Designing a nanobody against a Catenulispora sigma factor

How can a binder cover an oily patch of protein while also satisfying the charges around it? Nonpolar groups favor burial, whereas charged groups need water or a partner. This problem arises on a largely helical site of the RNA polymerase sigma-24 subunit (ECF subfamily) from Catenulispora, where leucines and aromatic rings mingle with arginines and acids. All structures and binding effects here are computed predictions, not laboratory measurements.

Target sequence, possibly a single domain: MKEAQEESFREFVEGSWSRLLRTAYLLTADHGAAEDLVQVALMRTYRHWDRIEAYESPEGYVRRAMVNANISAWRRRKHVVHVMAEPPERPAESGDHQDAYAVRDELWRAVCAMSPRMRTVFVLRYFEDLTEAETAAVMGCAVGTVKSQIARGLTKLRGELRAEGSLR

Starting nanobody: QVQLVESGGGLVQAGGSLRLSCAASGFTSSIVAEAWYRQAPGKEREWVAAIFNIVDITKYADSVKGRFTISRDNAKNTVYLQMNSLKPEDTAVYYCYVNRVGYYWGQGTQVTVSA

Folding the sequences together gives this model.
């Protein structure tokens, strides 16, 4: 019944693409990288689709695969001394939603201003609802490292949100 | 699962006050941000006030600064909008918005401010 399983996979992809892409944007802060990340994670999910469909949450699995793939790519670049000449770019004109999504876009902008490691920890903790210990396991680091990255991320978030017109 | 229950809307004279409430349930961990939006007939939905819960920062649209106050009661998991010095142009359906793992909207509550 591989044909029926391929059809169920296609239906899953079509139904979840927009949500998965949003998560990928949060992780990568780059439109092209986000699409690549979703595709890499979906390819990994396809290889195991029979098991995932039967025993797991498919969308949850793809999100974890995206996180793991993004961490692996970030680790390969770990040796490069990073001097941030400019903030990471916004997603491909997500600000073209100038109407009903101002709060989401404000939060998105502030999260995208974080460094890649800080952003990944933040996304896992607050958008994927992992505990600090679960986040540490996914990141391959100590829980203390996760805690320090969260604290720095909160400080960064406060600065970004206050700089954007804190109203008192 | 996730439920947002809005209340407190109604008819009020210009210069009056109303307090909107939005009780959130079905959330098991930190809510990242909460907000109030409004939509007047024939217009697009616009944000009014936001509270970024994890850093305890509030923001307001220019049109409501000094008149509206957003707050929350963590024990009740409820966000409030205190609306003072109401004007006819504040007439709209007011929507509760919660950002956590997903984006959630309430059903809305009507606020009508008569001249």
């Amino acid at each position: 019944m591989k044909e029926a399983q391929e059809e169920s996979f296609r239906e899953f992809v079509e139904g979840s693409w927009s949500r998965l892409l949003r998560t990928a944007y949060l992780l990568t802060a780059d439109h092209g990288a986000a699409e690549d990340l979703v595709q890499v994670a979906l390819m990994r999910t396809y290889r195991h689709w029979d098991r995932i469909e039967a025993y797991e949450s498919p969308e949850g699995y793809v999100r974890r695969a995206m996180v793991n793939a993004n961490i692996s790519a970030w680790r390969r670049r770990k040796h490069v001394v990073h001097v941030m000449a400019e903030p990471p770019e916004r997603p491909a004109e997500s600000g073209d939603h100038q109407d009903a999504y101002a709060v989401r876009d404000e939060l998105w902008r502030a999260v995208c201003a974080m460094s890649p490691r800080m952003r990944t920890v933040f996304v896992l903790r607050y958008f994927e609802d992992l505990t600090e210990a679960e986040t540490a396991a996914v990141m391959g680091c100590a829980v203390g490292t996760v805690k320090s990255q969260i604290a720095r991320g909160l400080t960064k978030l406060r600065g970004e949100l206050r700089a954007e017109g804190s109203l008192r | 699962q996730v439920q947002l229950v809005e209340s407190g809307g109604g008819l009020v004279q210009a210069g009056g006050s109303l307090r909107l409430s939005c009780a959130a349930s079905g959330f098991t961990s930190s809510i990242v941000a909460e907000a109030w939006y409004r939509q007047a007939p024939g217009k697009e939905r616009e944000w009014v006030a936001a509270i970024f819960n994890i850093v305890d920062i509030t923001k307001y649209a220019d049109s409501v600064k000094g008149r509206f106050t957003i707050s929350r009661d963590n024990a009740k998991n409820t966000v409030y909008l205190q609306m003072n010095s109401l004007k006819p142009e504040d007439t709209a359906v007011y929507y509760c918005y919660v950002n956590r793992v997903g984006y959630y909207w309430g059903q809305g509550t009507q606020v009508t401010v008569s001249a």

Numbering runs sequentially along each chain, without an antibody scheme. Every replacement is in the binder, and each round modifies and is compared with the current lead, initially the starting nanobody.

In which direction does Val55Glu push predicted binding?

Result: Steeply downward, with no reliable pose. In CDR2, Val55 rests against the target's Leu154, Leu157 and Arg158. Despite the nearby arginine, a carboxylate probably suits those leucines poorly.

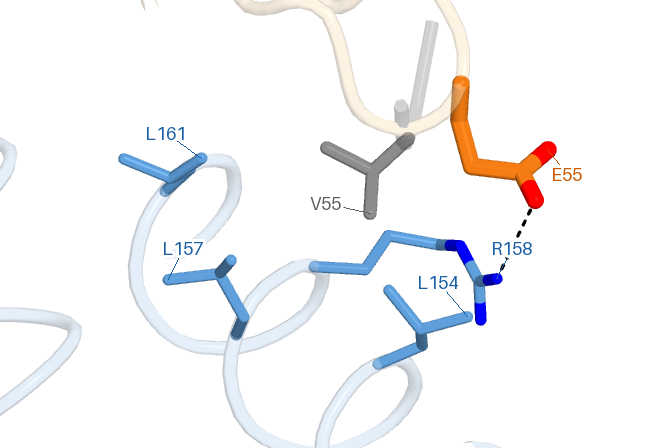
Val55Glu near target Leu154, Leu157, Arg158 and Leu161, with the old side chain gray, the new one orange and target residues blue. Each close-up shows one of several predicted models, with close polar atoms joined by dashes; some don't hold up in repeat predictions, and the text doesn't count them.

Does Tyr103Asp weaken or strengthen predicted binding?

Result: It strengthens it, and this variant becomes the lead. The CDR3 tyrosine lies against target Arg104, whereas aspartate forms a salt bridge with it. Pairing the charge is the likely benefit, though binder Lys59 and Val101 also gain contacts.

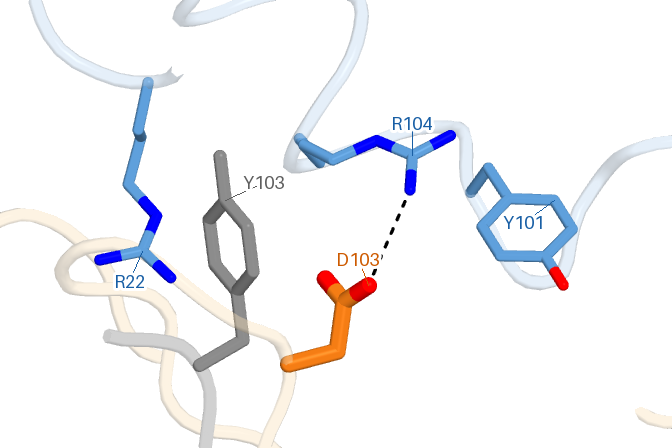
Tyr103Asp with target Arg22, Tyr101 and Arg104.

How does the Ser30Ile variant bind the target compared with the current lead?

Result: About equally in the prediction, so the lead stays. This CDR1 serine has no lasting contact, while isoleucine reaches target Tyr126. Losses at binder Trp47 and Phe52 may offset that gain.

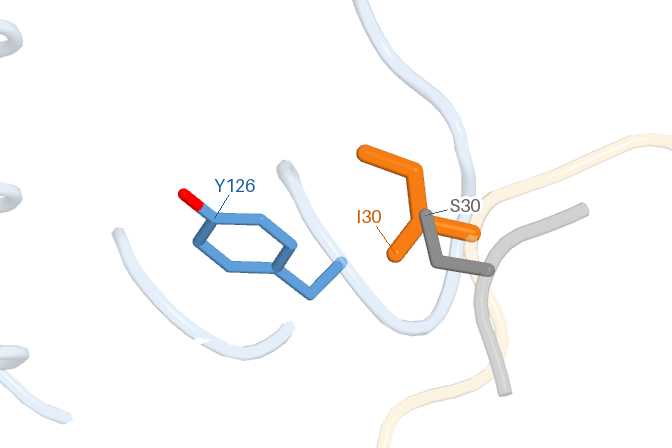
Ser30Ile beside target Tyr126.

Imagine a binder differing from the lead only by Ala33Arg. How would its affinity compare?

Result: Predicted affinity is much lower. Ala33 in CDR1 just grazes the target's Val103 and Leu107. Arginine contacts Leu107, but the pose moves and framework Tyr37 loses its hold on target Ala100. A long, charged side chain probably does not fit this nonpolar spot.

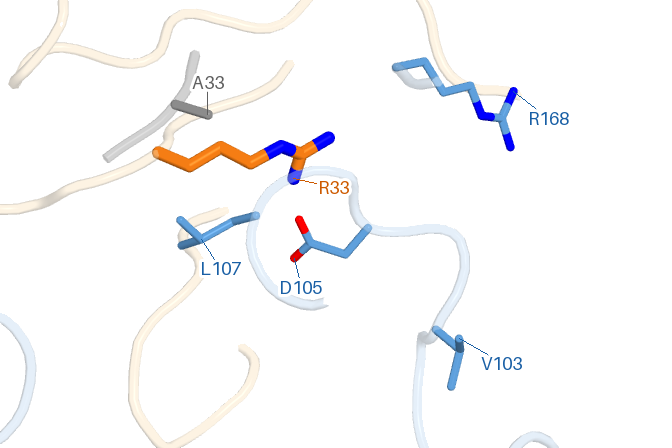
Ala33Arg with target Val103, Asp105, Leu107 and Arg168.

Is a variant combining Ala35Leu, Tyr97Pro and Asp103Gly worth pursuing for binding?

Result: No, it is predicted to bind far worse, and its placement is uncertain. In the lead, Ala35 (CDR1) and Tyr97 (CDR3) touch target Val103, while Asp103 pairs with target Arg104. Crowding, backbone strain and the missing charge could each contribute.

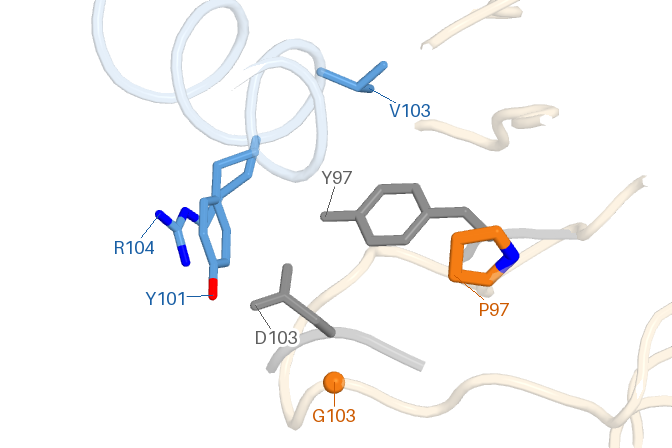
Asp103Gly and Tyr97Pro laid onto the earlier pose, near target Tyr101, Val103 and Arg104.

Which way does Asn99Gly move predicted binding?

Result: Essentially nowhere, and the lead keeps its asparagine. This CDR3 residue leans on target Arg104, whereas glycine only brushes target Leu107. Binder Val101 gains contacts with target Arg19 and Arg22, perhaps compensating.

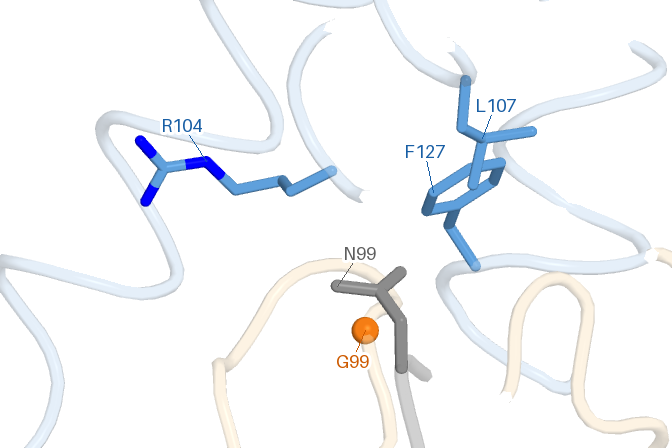
Asn99Gly with target Arg104, Leu107 and Phe127.

Do Ser29Val, Ala35Arg and Asp103Thr together weaken or strengthen predicted binding?

Result: They weaken it greatly. Val29 in CDR1 still hydrogen-bonds to target Asp129, through backbone, but Arg35 trades target Val103 for Arg168, and Thr103 loses the bridge to target Arg104. The binder shifts and its Tyr37 loses backbone hydrogen bonds to the target. No single replacement can be blamed.

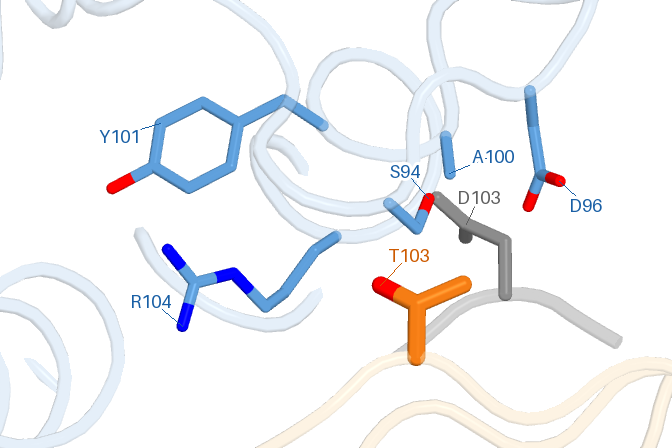
Asp103Thr with target Ser94, Asp96, Ala100, Tyr101 and Arg104.

How does the Phe52Pro variant bind compared with the lead?

Result: Far more weakly by prediction, without a trustworthy pose. Phe52 in CDR2 spans the target's Val103, Glu106, Leu107, Leu161 and Leu167. Proline probably cannot cover that surface and may also distort the backbone.

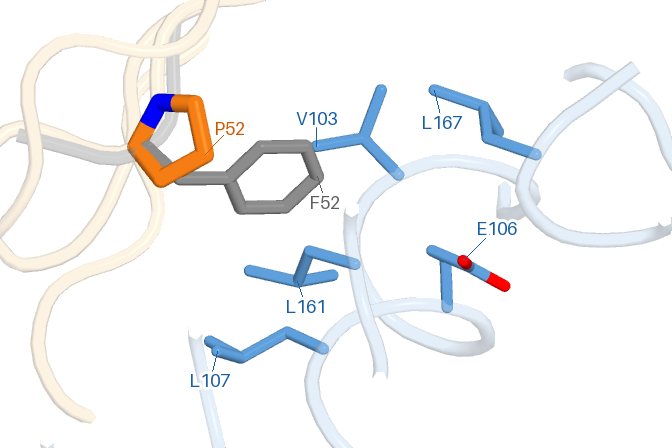
Phe52Pro laid onto the earlier pose, near target Val103, Glu106, Leu107, Leu161 and Leu167.

Suppose the lead acquires Val32Leu, Ile54Leu and Gly102Asp. How would its affinity compare?

Result: Predicted affinity is higher, and all three carry forward. Leu32 in CDR1 keeps target Leu107 and adds Phe127. Leu54 in CDR2 keeps target Phe122 and Tyr126 but gives up Leu157. In CDR3, where glycine had no stable contact, Asp102 touches target Arg19 and forms a salt bridge with Arg22. Longer nonpolar reach and charge pairing are both plausible causes.

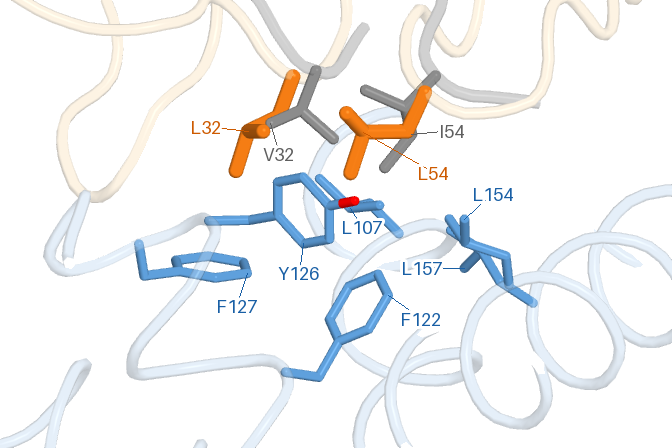
Ile54Leu and Val32Leu among target Leu107, Phe122, Tyr126, Phe127, Leu154 and Leu157.

Is the variant with Phe52Val, Tyr97Ser and Arg100His worth pursuing?

Result: No, its predicted binding is far worse. Of the ring's target partners, Val52 retains only Leu161. Ser97 loses target Val103, and His100 in CDR3, usually uncharged, loses arginine's salt bridge to target Asp129. These losses arrive together, so their shares are unknown.

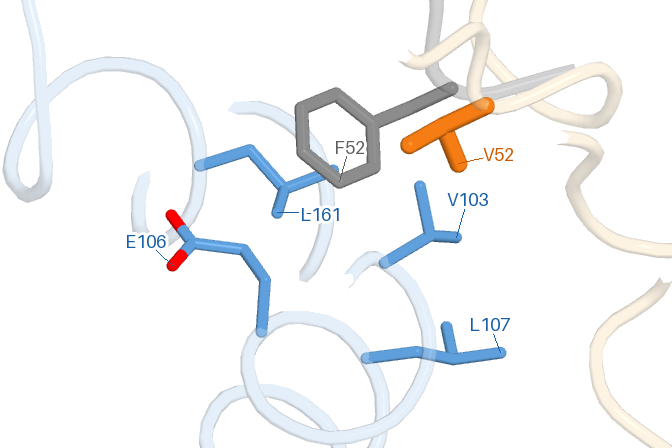
Phe52Val with target Val103, Glu106, Leu107 and Leu161.

In which direction do Ser29His, Ser30Ile and Arg100Lys push predicted binding?

Result: Upward, and the lead adopts all three. His29 still touches target Asp129, though without serine's hydrogen bond, and Ile30 only skims target Tyr126. Lys100 preserves the Asp129 salt bridge and adds a hydrogen bond to the Tyr126 backbone. That bond may help, but this round does not isolate it.

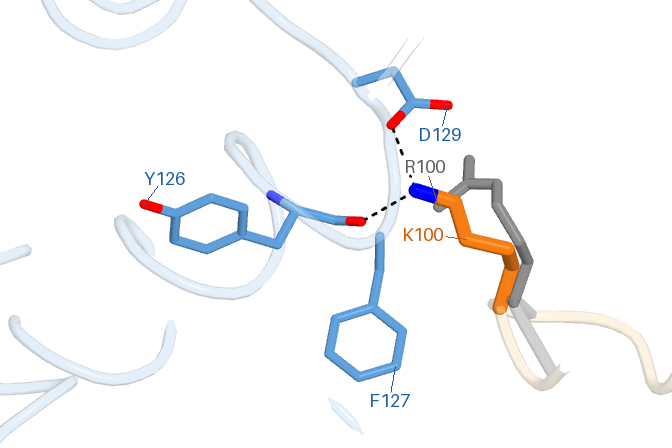
Arg100Lys with target Tyr126, Phe127 and Asp129.

Does Phe52Leu weaken or strengthen predicted binding?

Result: It weakens it sharply. Leucine keeps target Leu161 but loses Val103, Glu106 and Leu107, while binder Leu32, Ala33 and Ala35 also shed contacts. Being nonpolar is apparently not enough here, and the ring's breadth seems to matter.

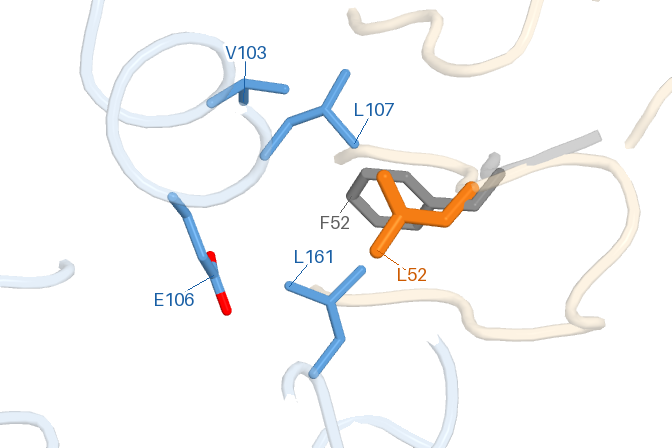
Phe52Leu with target Val103, Glu106, Leu107 and Leu161.

How does a variant with His29Leu, Lys100Val and Asp103Gln bind compared with the lead?

Result: More weakly, according to the prediction. Leu29 has only a glancing contact with target Asp129, Val100 loses lysine's salt bridge and hydrogen bond, and Gln103 touches target Arg104 without pairing charges. Lost electrostatic attraction is a reasonable explanation for the combined effect.

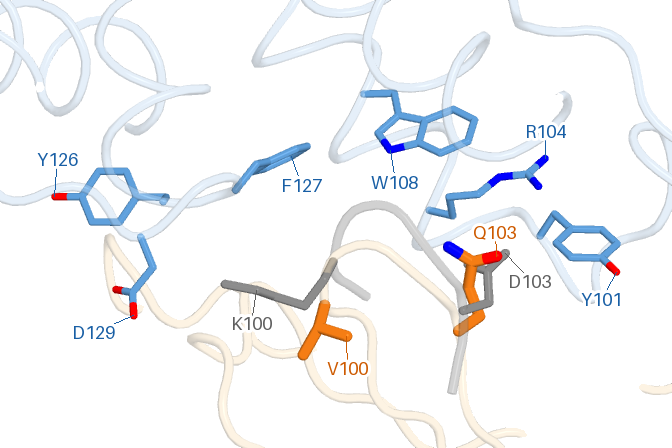
Asp103Gln and Lys100Val with target Tyr101, Arg104, Trp108, Tyr126, Phe127 and Asp129.

Imagine changing the lead by Lys100Leu alone. What happens to affinity?

Result: It is predicted to fall. Leucine merely grazes target Phe127 and cannot replace the bonds to target Asp129 and the Tyr126 backbone. This isolated change suggests that position 100 benefits from a positive charge.

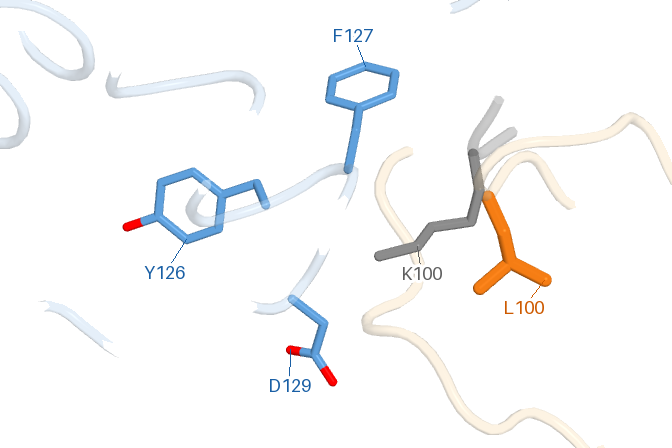
Lys100Leu with target Tyr126, Phe127 and Asp129.

Is the combination of Leu32Phe, Phe52Ser and Val55Glu worth pursuing?

Result: No, predicted binding is much poorer, and no dependable pose emerges. The lead's Leu32 nestles among target Leu107, Phe122, Tyr126 and Phe127. Whether a ring fits there remains open, since the variant also removes binder Phe52 and repeats the unfavorable Glu55.

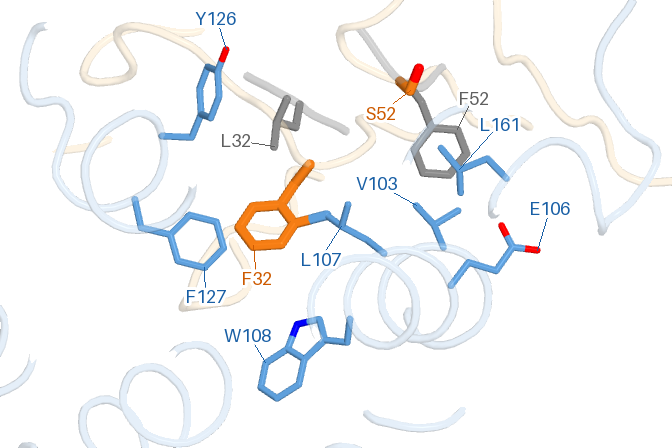
Leu32Phe and Phe52Ser with target Val103, Glu106, Leu107, Trp108, Tyr126, Phe127 and Leu161.

Which way do Ala50Trp, Ile57Glu and Lys100Ile move predicted binding?

Result: Far downward. In CDR2, Trp50 keeps alanine's contact with target Val103 and adds Glu106, while Glu57 forms salt bridges with target Arg158 and Arg162 but loses isoleucine's contact with Leu161. Ile100 forfeits lysine's bonds. The new bridges do not rescue this combination, and the contacts do not fully explain so large a drop.

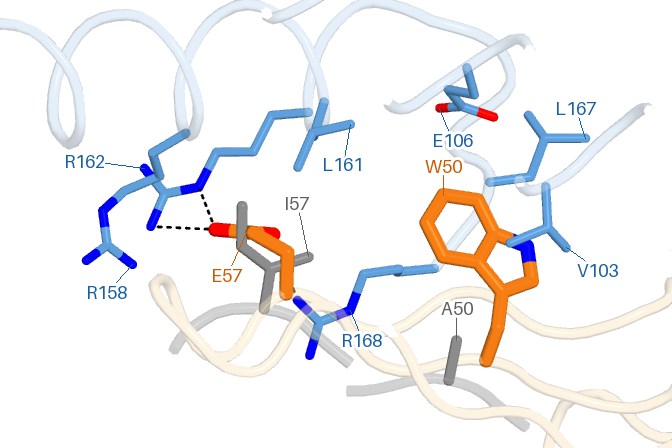
Ile57Glu and Ala50Trp with target Val103, Glu106, Arg158, Leu161, Arg162, Leu167 and Arg168.

Do Leu32Met, Phe52Leu and Leu54Ile together weaken or strengthen predicted binding?

Result: They weaken it greatly. Met32 loses target Phe122, while Ile54 gains target Phe122 and Leu157 but leaves Leu154. Leu52 again retains only target Leu161. Since Phe52Leu alone causes a large predicted drop, it could account for this one.

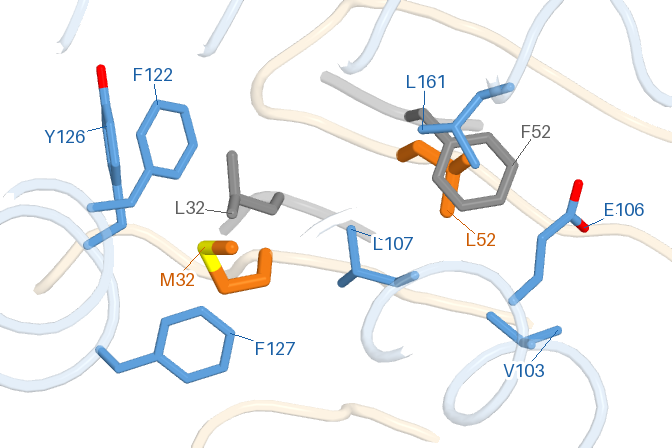
Leu32Met and Phe52Leu with target Val103, Glu106, Leu107, Phe122, Tyr126, Phe127 and Leu161.

The best design overall carries Ser29His, Ser30Ile, Val32Leu, Ile54Leu, Arg100Lys, Gly102Asp and Tyr103Asp. It is predicted to bind far better than the starting nanobody, with a confidently modelled interface.

Final sequence: QVQLVESGGGLVQAGGSLRLSCAASGFTHIILAEAWYRQAPGKEREWVAAIFNLVDITKYADSVKGRFTISRDNAKNTVYLQMNSLKPEDTAVYYCYVNKVDDYWGQGTQVTVSA

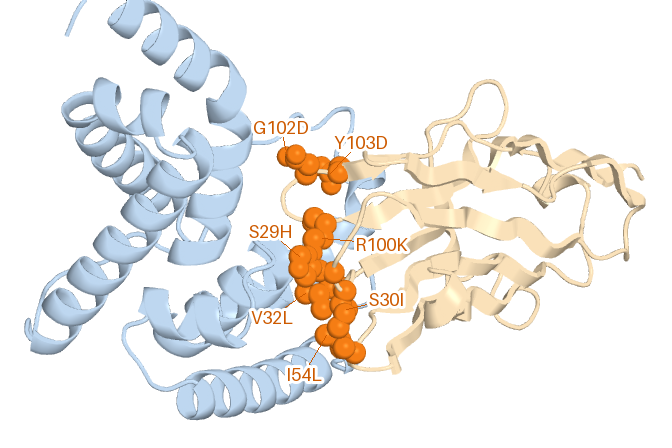
The final complex, with the target pale blue, the binder pale orange and side chains that differ from the start as orange spheres.

What does this target want from a binder? The predictions favor a nonpolar center, with the broad ring of binder Phe52 across target Val103, Leu107 and Leu161. Binder Leu32, Leu54, Val55 and Ile57 extend that cover, Ala33 and Ala35 stay small, and Tyr37 hydrogen-bonds to the target's backbone.

Around this center, the predictions favor complementary charges: binder Asp103 for target Arg104, and lysine at binder position 100 for target Asp129. Binder Asp102 pairs with target Arg19 and Arg22, and binder Lys59 with target Glu106, though neither is tested alone. Binder positions 30 and 99 appear more tolerant. The predictions argue against shrinking Phe52, removing the charge at position 100, or placing arginine at 33 or glutamate at 55, where the binder faces nonpolar target surface.